Scientist: The target is an RNase III domain-containing protein from Candidatus Marsarchaeota group 2, possibly a single domain of it: MSAKPIFLDKKYTVVGDAVLNAAATLSTVAVGHPKSIRVKNRVLSQAFKRLDIAKPPHHDSHVLAEMYEGLVGFAYLDLGISFESLTSNLLEQIKNGHKEEEVYTEFLKTLFEEVKRKV

The starting binder is a nanobody: EVQLLESGGGLVQPGGSLRLSCAASGFTERYYMDSWVRQAPGKGPEWVSGINDRGDIIYYADSVKGRFTISRDNSKNTLYLQMNSLRAEDTAVYYCARSDPFGTAGEFDYRGQGTLVTVSS

Folding the sequences together gives this model.
């Protein structure tokens, strides 16, 4: 019965996909191992599952990955959270020694706290 | 506090049209979703359509796509639902509601008694 969240709109999910993968790629340059990154949907969906936000009933991993990307896109487009801020968040999680799945989980948790303060 | 007042319901024949209004008052917050929700006799609530605060993000339930149009006029703090090609199954009390941008976490906050739409021969 819930309304769709604003950030599931395609304008946010498409932009969030692009912005997140660009930030991930740039972080590899910053740590001295440049490579092109496309974060896997499984990683995004598992991270979103752990976020303290209500989820639609009967959600699948594709929807959760889109919600991840949409939240990134909403933060970037509407809340003015800069590409530099997103990259810095991601680098901080990498520096904390997190494995890949935990990096994206902690990235999202940190971002969501900032999003909540700005809405 | 936000107050929401629905109007525009009535009796209409199948195939007809109606336009519902929802007048909002109170402090304007950013990043919210306004929705139309309907409840037919003997059934639970059904979400119909939603529009964000700026009016540039719009969603429809599959059952109303192509027939209903949600809109808003922010200079009047008013939400609209244009209902065309009405069918008997559209008969319901229609409510407007406001929720946070996450939608899936939000509880609808009904502010009025709703407006009755009856579609009958």
């Amino acid at each position: 019965m819930s309304a769709k969240p604003i950030f599931l709109d395609k304008k946010y999910t498409v932009v969030g996909d692009a912005v997140l993968n660009a930030a991930a790629t740039l972080s590899t340059v910053a740590v001295g191992h440049p490579k092109s990154i496309r974060v896997k949907n499984r990683v995004l969906s598992q991270a979103f599952k752990r976020l303290d936000i209500a989820k639609p009933p009967h959600h699948d991993s594709h929807v959760l990955a889109e919600m991840y990307e949409g939240l990134v896109g909403f933060a970037y487009l509407d809340l003015g959270i800069s590409f530099e801020s997103l990259t810095s968040n991601l680098l901080e999680q990498i520096k904390n020694g997190h494995k890949e799945e935990e990096v994206y989980t902690e990235f999202l948790k940190t971002l969501f706290e900032e999003v909540k303060r700005k809405v | 506090e936000v107050q929401l007042l629905e109007s525009g319901g009535g009796l209409v024949q199948p195939g007809g049209s109606l336009r519902l209004s929802c007048a909002a008052s109170g402090f304007t917050e950013r990043y919210y979703m306004d929705s139309w929700v309907r409840q037919a006799p003997g059934k639970g609530p059904e979400w119909v359509s939603g529009i964000n605060d700026r009016g540039d993000i719009i969603y429809y339930a599959d059952s109303v796509k192509g027939r209903f149009t949600i809109s808003r006029d922010n200079s009047k703090n008013t939400l609209y639902l244009q209902m065309n090609s009405l069918r008997a199954e559209d008969t319901a009390v229609y409510y407007c509601a406001r929720s946070d941008p996450f939608g899936t976490a939000g509880e609808f906050d009904y502010r009025g008694q709703g407006t009755l739409v009856t579609v009958s021969s």

How does it sit?

Colleague: All structures and binding effects here are computed, not measured. Numbering is sequential along each chain, with no antibody scheme. In the binder's CDR1, Y31 rests against target F74, L79 and V119. In CDR2, R54 and D56 form salt bridges with target D78 and K11 respectively, while I57 and Y59 lie along the target's N-terminal stretch. In CDR3, P101 meets target I6, and F102 sits among target F7, I53, F112, V115 and V119.

Scientist: Are the binder mutations R54N, Y59S and F108L together expected to increase affinity?

Colleague: No; a decrease is expected, so the parent sequence stays. The variant has no reliable pose. Plausibly, N54 cannot replace the salt bridge to target D78, and S59 is too short for tyrosine's hydrogen bonds to the target backbone. F108's packing on target A3 may also suffer.

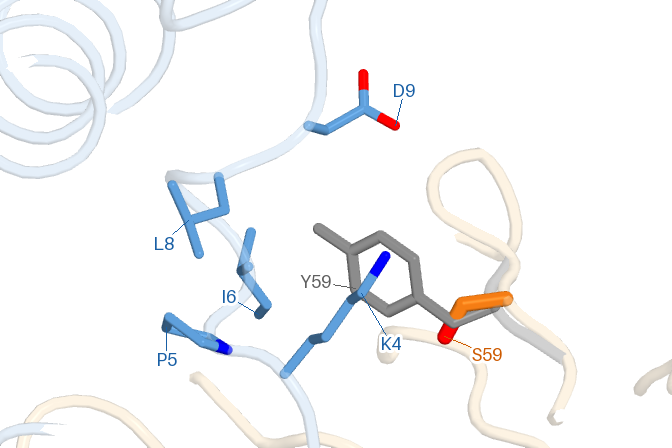
Y59S is laid onto the earlier pose near target K4, P5, I6 and D9, with the old side chain gray, the new one orange and target residues blue. Here and below, any dashes link polar atoms that lie close in one sampled model; only those that persist from model to model count as bonds in the text.

Scientist: Any binding penalty from E29L, Y59Q and P101V?

Colleague: None; it's a predicted bonus, and this becomes the parent sequence. Q59 hydrogen-bonds to the backbone of target K4, replacing tyrosine's bonds to target P5, I6 and D9. V101 keeps proline's packing on target I6 but loses its other contacts, and position 29 has no lasting contact either way. These changes don't readily explain the gain.

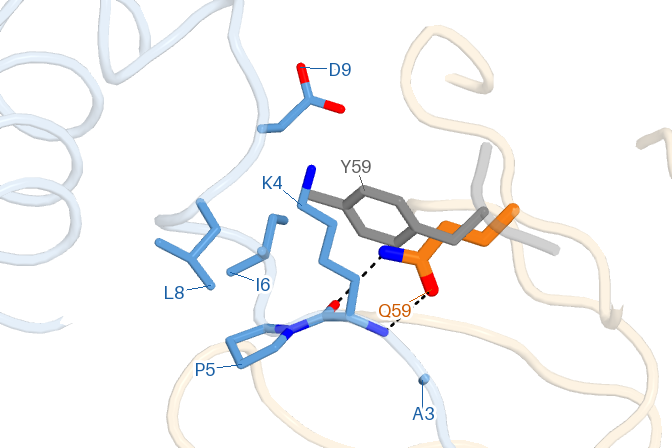
Y59Q is shown with target K4, P5, I6 and D9.

Scientist: Does I57H reduce the binder's affinity?

Colleague: Yes, it sharply reduces predicted affinity and is dropped. I57 packs against target I6, D9 and Y12, whereas the histidine variant cannot be placed with confidence. A flat, polar ring probably fits poorly where a branched hydrocarbon sits.

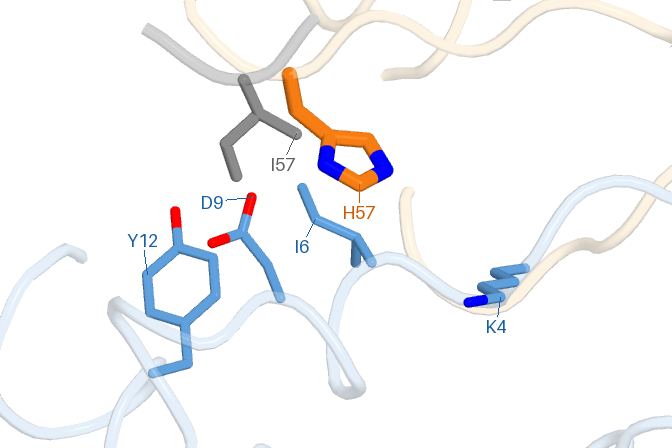
I57H is shown with target K4, I6, D9 and Y12.

Scientist: Is D109A expected to increase affinity?

Colleague: Yes, an increase is expected, and A109 joins the parent sequence. Neither residue steadily touches the target. Elsewhere, binder F102 regains a contact with target I53, while binder R54 loses its hydrogen bond to target Y12. Removing the charge may help indirectly, through the shape of CDR3.

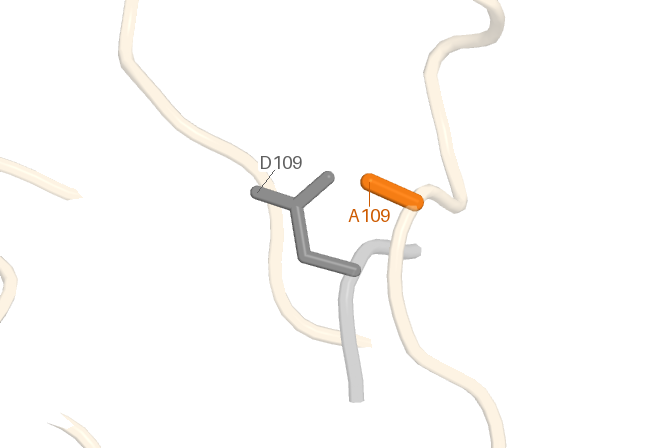
D109A is shown with no target residue close enough to draw.

Scientist: Any binding penalty from M33L, Q59Y and A109D?

Colleague: Yes, a large predicted penalty, so none is kept. Of these positions, only Q59 steadily touches the target in the parent sequence, at target K4, and the variant has no dependable pose. Undoing two accepted mutations may be the cost, though M33L could contribute.

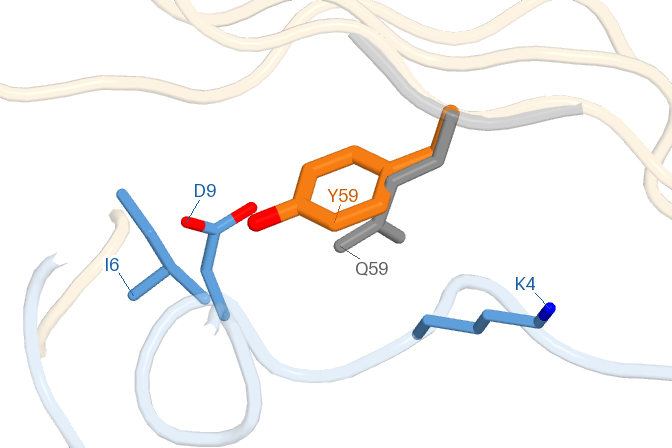
Q59Y is laid onto the earlier pose near target K4, I6 and D9.

Scientist: Do Y31R, G103K and E107D reduce affinity?

Colleague: Yes, predicted affinity falls steeply, and the parent sequence stands. R31 gains a salt bridge with target D78 but loses tyrosine's hydrogen bond to that residue's backbone and its packing on target L79. Positions 103 and 107 lose faint contacts, and binder V101 leaves target F74. The largely hydrophobic patch may prefer an aromatic ring at 31, though that mutation isn't isolated.

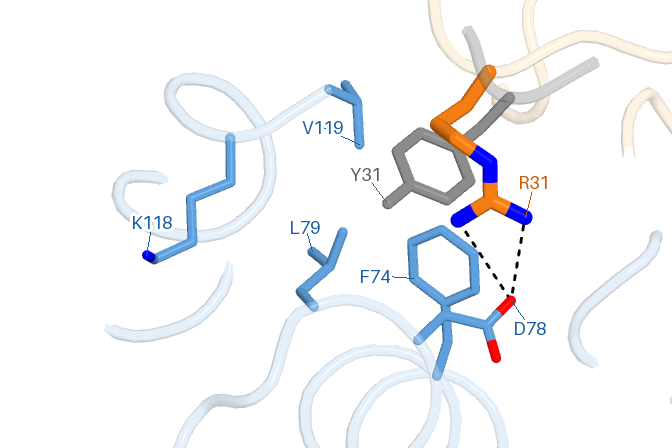
Y31R is shown with target F74, D78, L79 and V119.

Scientist: Are D56E, I57R and E107I expected to increase affinity?

Colleague: No; a large decrease is expected, and they are discarded. In the parent sequence, D56 pairs with target K11, I57 packs beside it, and E107 only grazes the target. No convincing pose emerges for the variant. Arginine might be too bulky at 57, or be repelled by target K11.

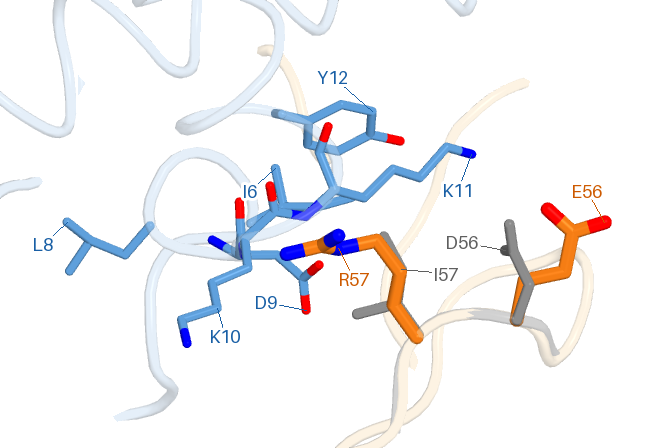
I57R and D56E are laid onto the earlier pose near target I6, D9, K11 and Y12.

Scientist: Any binding penalty from N52S, R54K and Q59Y?

Colleague: Yes, a heavy one is predicted, so nothing carries forward. S52 brushes target I6 as asparagine does, K54 loses the salt bridge to target D78, and Y59 adds hydrogen bonds to the backbone of target P5 and D9. Despite other gains, binder I57 loses target I6 and K11, and binder W47 loses target S2. The new bonds may come at the expense of packing.

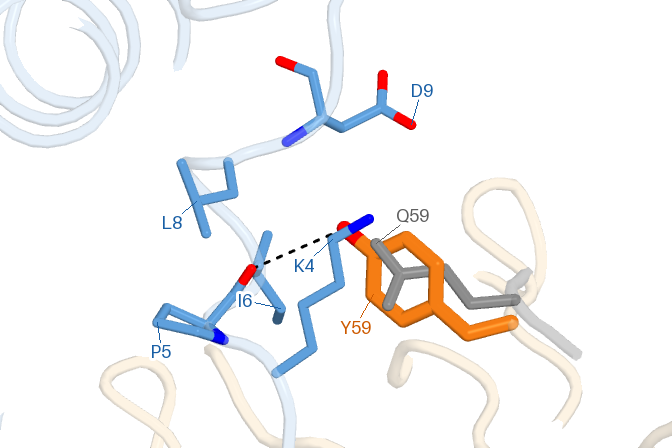
Q59Y is shown with target K4, P5, I6 and D9.

Scientist: Do D53S, R54P and A105G reduce affinity?

Colleague: No, they raise predicted affinity, and all enter the parent sequence. None of the new residues holds a target contact. P54 gives up the salt bridge to target D78 but also removes a positive charge near target K11. Less repulsion or a stiffer CDR2 could help, but no single mutation can take the credit.

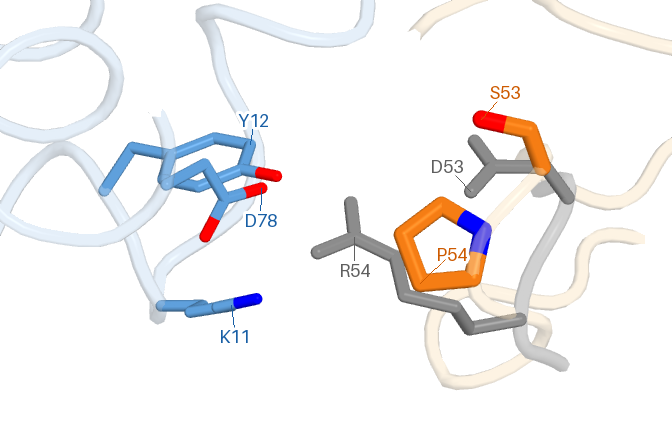
R54P and D53S are shown with target K11, Y12 and D78.

Scientist: Are Y31M, D56W and Q59W expected to increase affinity?

Colleague: No; a large decrease is expected, and the parent sequence remains. The pose is uncertain, but methionine lacks the hydroxyl for bonding to target D78, W56 cannot form a salt bridge with target K11, and W59 may crowd target K4.

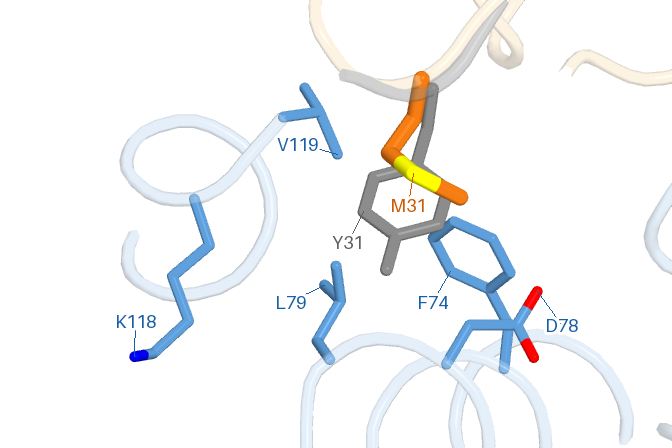
Y31M is shown with target F74, D78, L79 and V119.

Scientist: Any binding penalty from D56G alone?

Colleague: Yes, a large computed penalty, so D56 stays. Its salt bridge to target K11 disappears, and glycine offers no contact in return. That suggests the charge pair matters, although glycine may also loosen the loop.

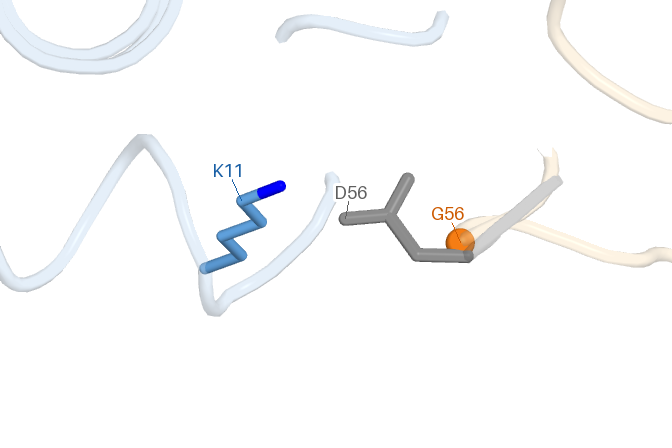
D56G is shown with target K11.

Scientist: Do M33E, Q59Y and G105A reduce affinity?

Colleague: Yes, they reduce modelled affinity and are set aside. E33 loses methionine's packing on target I6, a hydrophobic neighbor unlikely to suit a carboxylate. Y59 hydrogen-bonds to target D9 instead of target K4, and position 105 stays out of contact. Binder T104 also loses target D52, so lost packing may account for the decline.

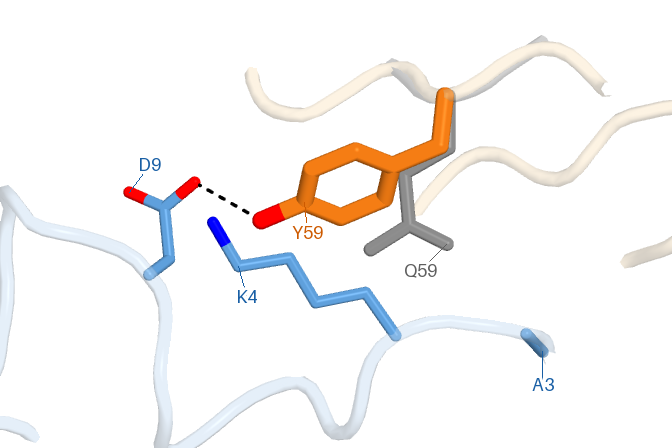
Q59Y is shown with target A3, K4 and D9.

Scientist: Is G103I expected to increase affinity?

Colleague: No; a large decrease is expected, so glycine is retained. G103 just skims target A54. With isoleucine that contact goes, the pose shifts, and binder F102 loses its backbone hydrogen bond with target A54. The loop probably needs glycine's small size or flexibility to approach so closely.

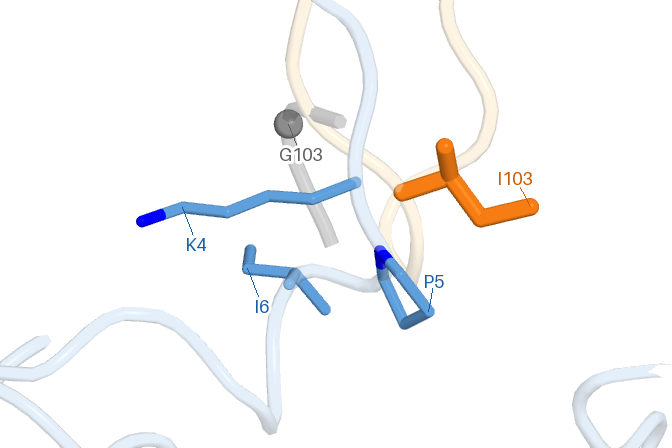
G103I is shown near target K4, P5 and I6, with the old binder laid onto the new pose.

Scientist: Any binding penalty from V101Q?

Colleague: Yes, a penalty is predicted, and valine stays. Glutamine still packs on target F74 but trades target F7 for I6, while binder T104 loses target D52. A compact nonpolar side chain seems better suited to those aromatic rings than a longer amide.

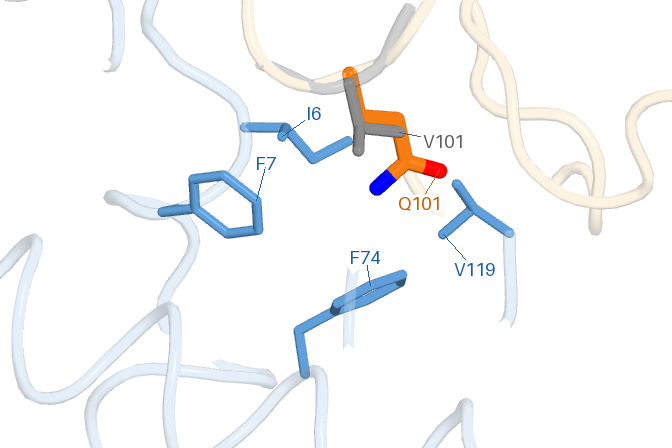
V101Q is shown with target I6, F7, F74 and V119.

Scientist: Do L29E, Q59Y and V101P reduce affinity?

Colleague: Yes, they greatly reduce predicted affinity, so these reversions are rejected. E29 loses a light touch on target V119, Y59 moves its hydrogen bond from target K4 to D9, and P101 loses target F7. Binder F102 and T104 also lose their links to target A54 and D52 respectively, suggesting that CDR3 sits less snugly.

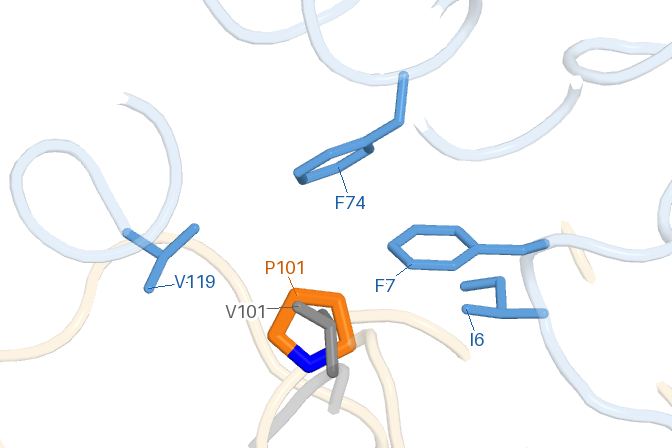
V101P is shown with target I6, F7, F74 and V119.

Scientist: Are R30W, D56E and G103L expected to increase affinity?

Colleague: No; a large decrease is expected, leaving the parent sequence unchanged. Without a trustworthy pose, the causes are guesses. W30 may forfeit arginine's hydrogen bond to the backbone of target K118, E56 may be too long to pair well with target K11, and L103 adds bulk near target A54.

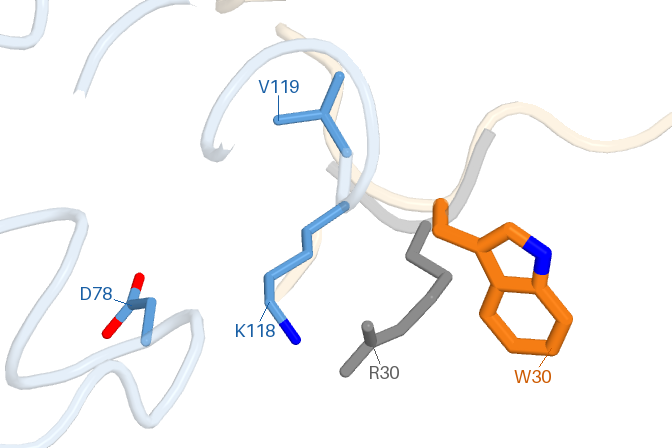
R30W is laid onto the earlier pose near target D78, K118 and V119.

Scientist: Any binding penalty from R30L, F102V and G103L?

Colleague: Yes, a severe predicted penalty, and none is adopted. F102 nestles among target F7, I53, F112, V115, K116 and V119, a pocket valine probably cannot fill. The variant's placement is unresolved, however, and replacing R30 and G103 could also hurt.

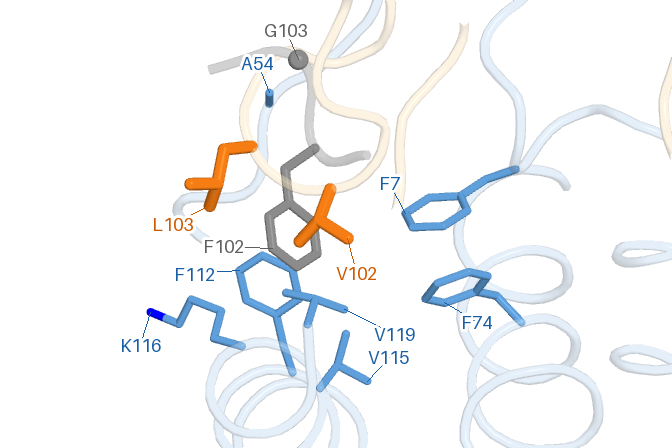
F102V and G103L are shown with target F7, A54, F112, V115 and V119.

Scientist: Do R30K, D56S and I57L reduce affinity?

Colleague: Yes, computed affinity drops sharply, and the parent sequence holds. K30 loses the hydrogen bond to target K118, S56 has a backbone hydrogen bond to target K11 in place of the salt bridge, and L57 loses target Y12. Binder M33, Q59 and V101 lose packing too. The missing charge at 56 is a likely contributor, given D56G.

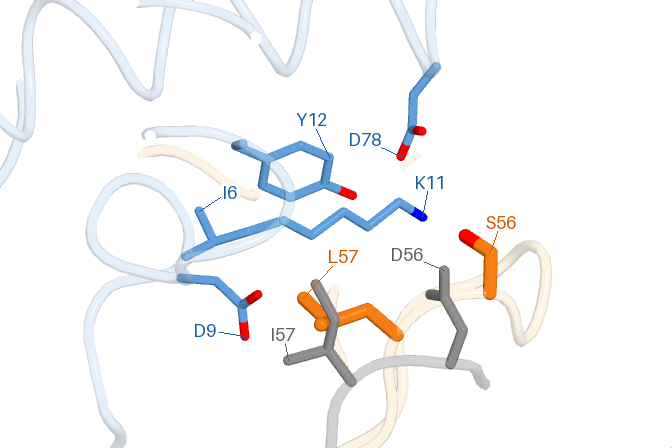
I57L and D56S are shown with target I6, D9, K11 and Y12.

Scientist: Which design is best overall?

Colleague: The one carrying E29L, D53S, R54P, Y59Q, P101V, A105G and D109A. It is predicted to bind far better than the start, with a confidently modelled interface: EVQLLESGGGLVQPGGSLRLSCAASGFTLRYYMDSWVRQAPGKGPEWVSGINSPGDIIQYADSVKGRFTISRDNSKNTLYLQMNSLRAEDTAVYYCARSDVFGTGGEFAYRGQGTLVTVSS

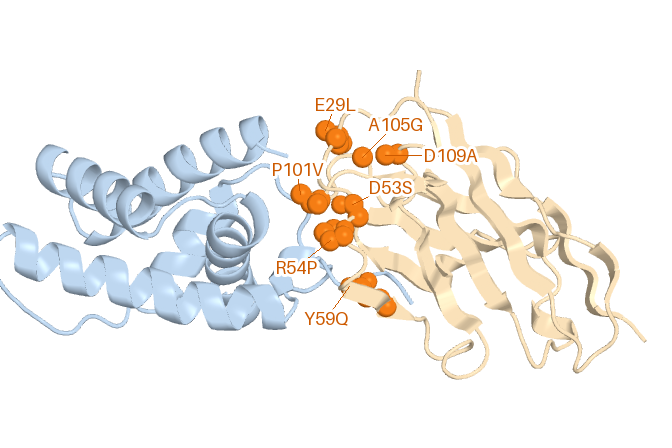
The whole final complex is shown with the target pale blue, the binder pale orange and side chains that differ from the start as orange spheres.

Scientist: What does this target want from a binder?

Colleague: The predictions favor a hydrophobic center: an aromatic F102 in the pocket around target F7 and F112, a compact nonpolar V101 against target F7 and F74, and a tiny G103 beside target A54. In CDR2, they favor an acidic D56 facing target K11 and a branched I57 against target I6 and Y12. Single mutations support the choices at 56, 57, 101 and 103.

The case for F102 rests on contacts and combined mutations. So does that for binder Y31 on target F74 and L79, M33 on target I6, and R30 and Q59 hydrogen-bonding to the target backbone. Away from the contacts, alanine is favored over aspartate at binder position 109.

The predictions disfavor bulk at 103, polar replacements at 57 or 101, and losing aspartate at 56. Every variant restoring Y59 fares worse, though always alongside other mutations. An extra hydrogen bond or salt bridge is no assurance of better predicted binding when packing is lost with it.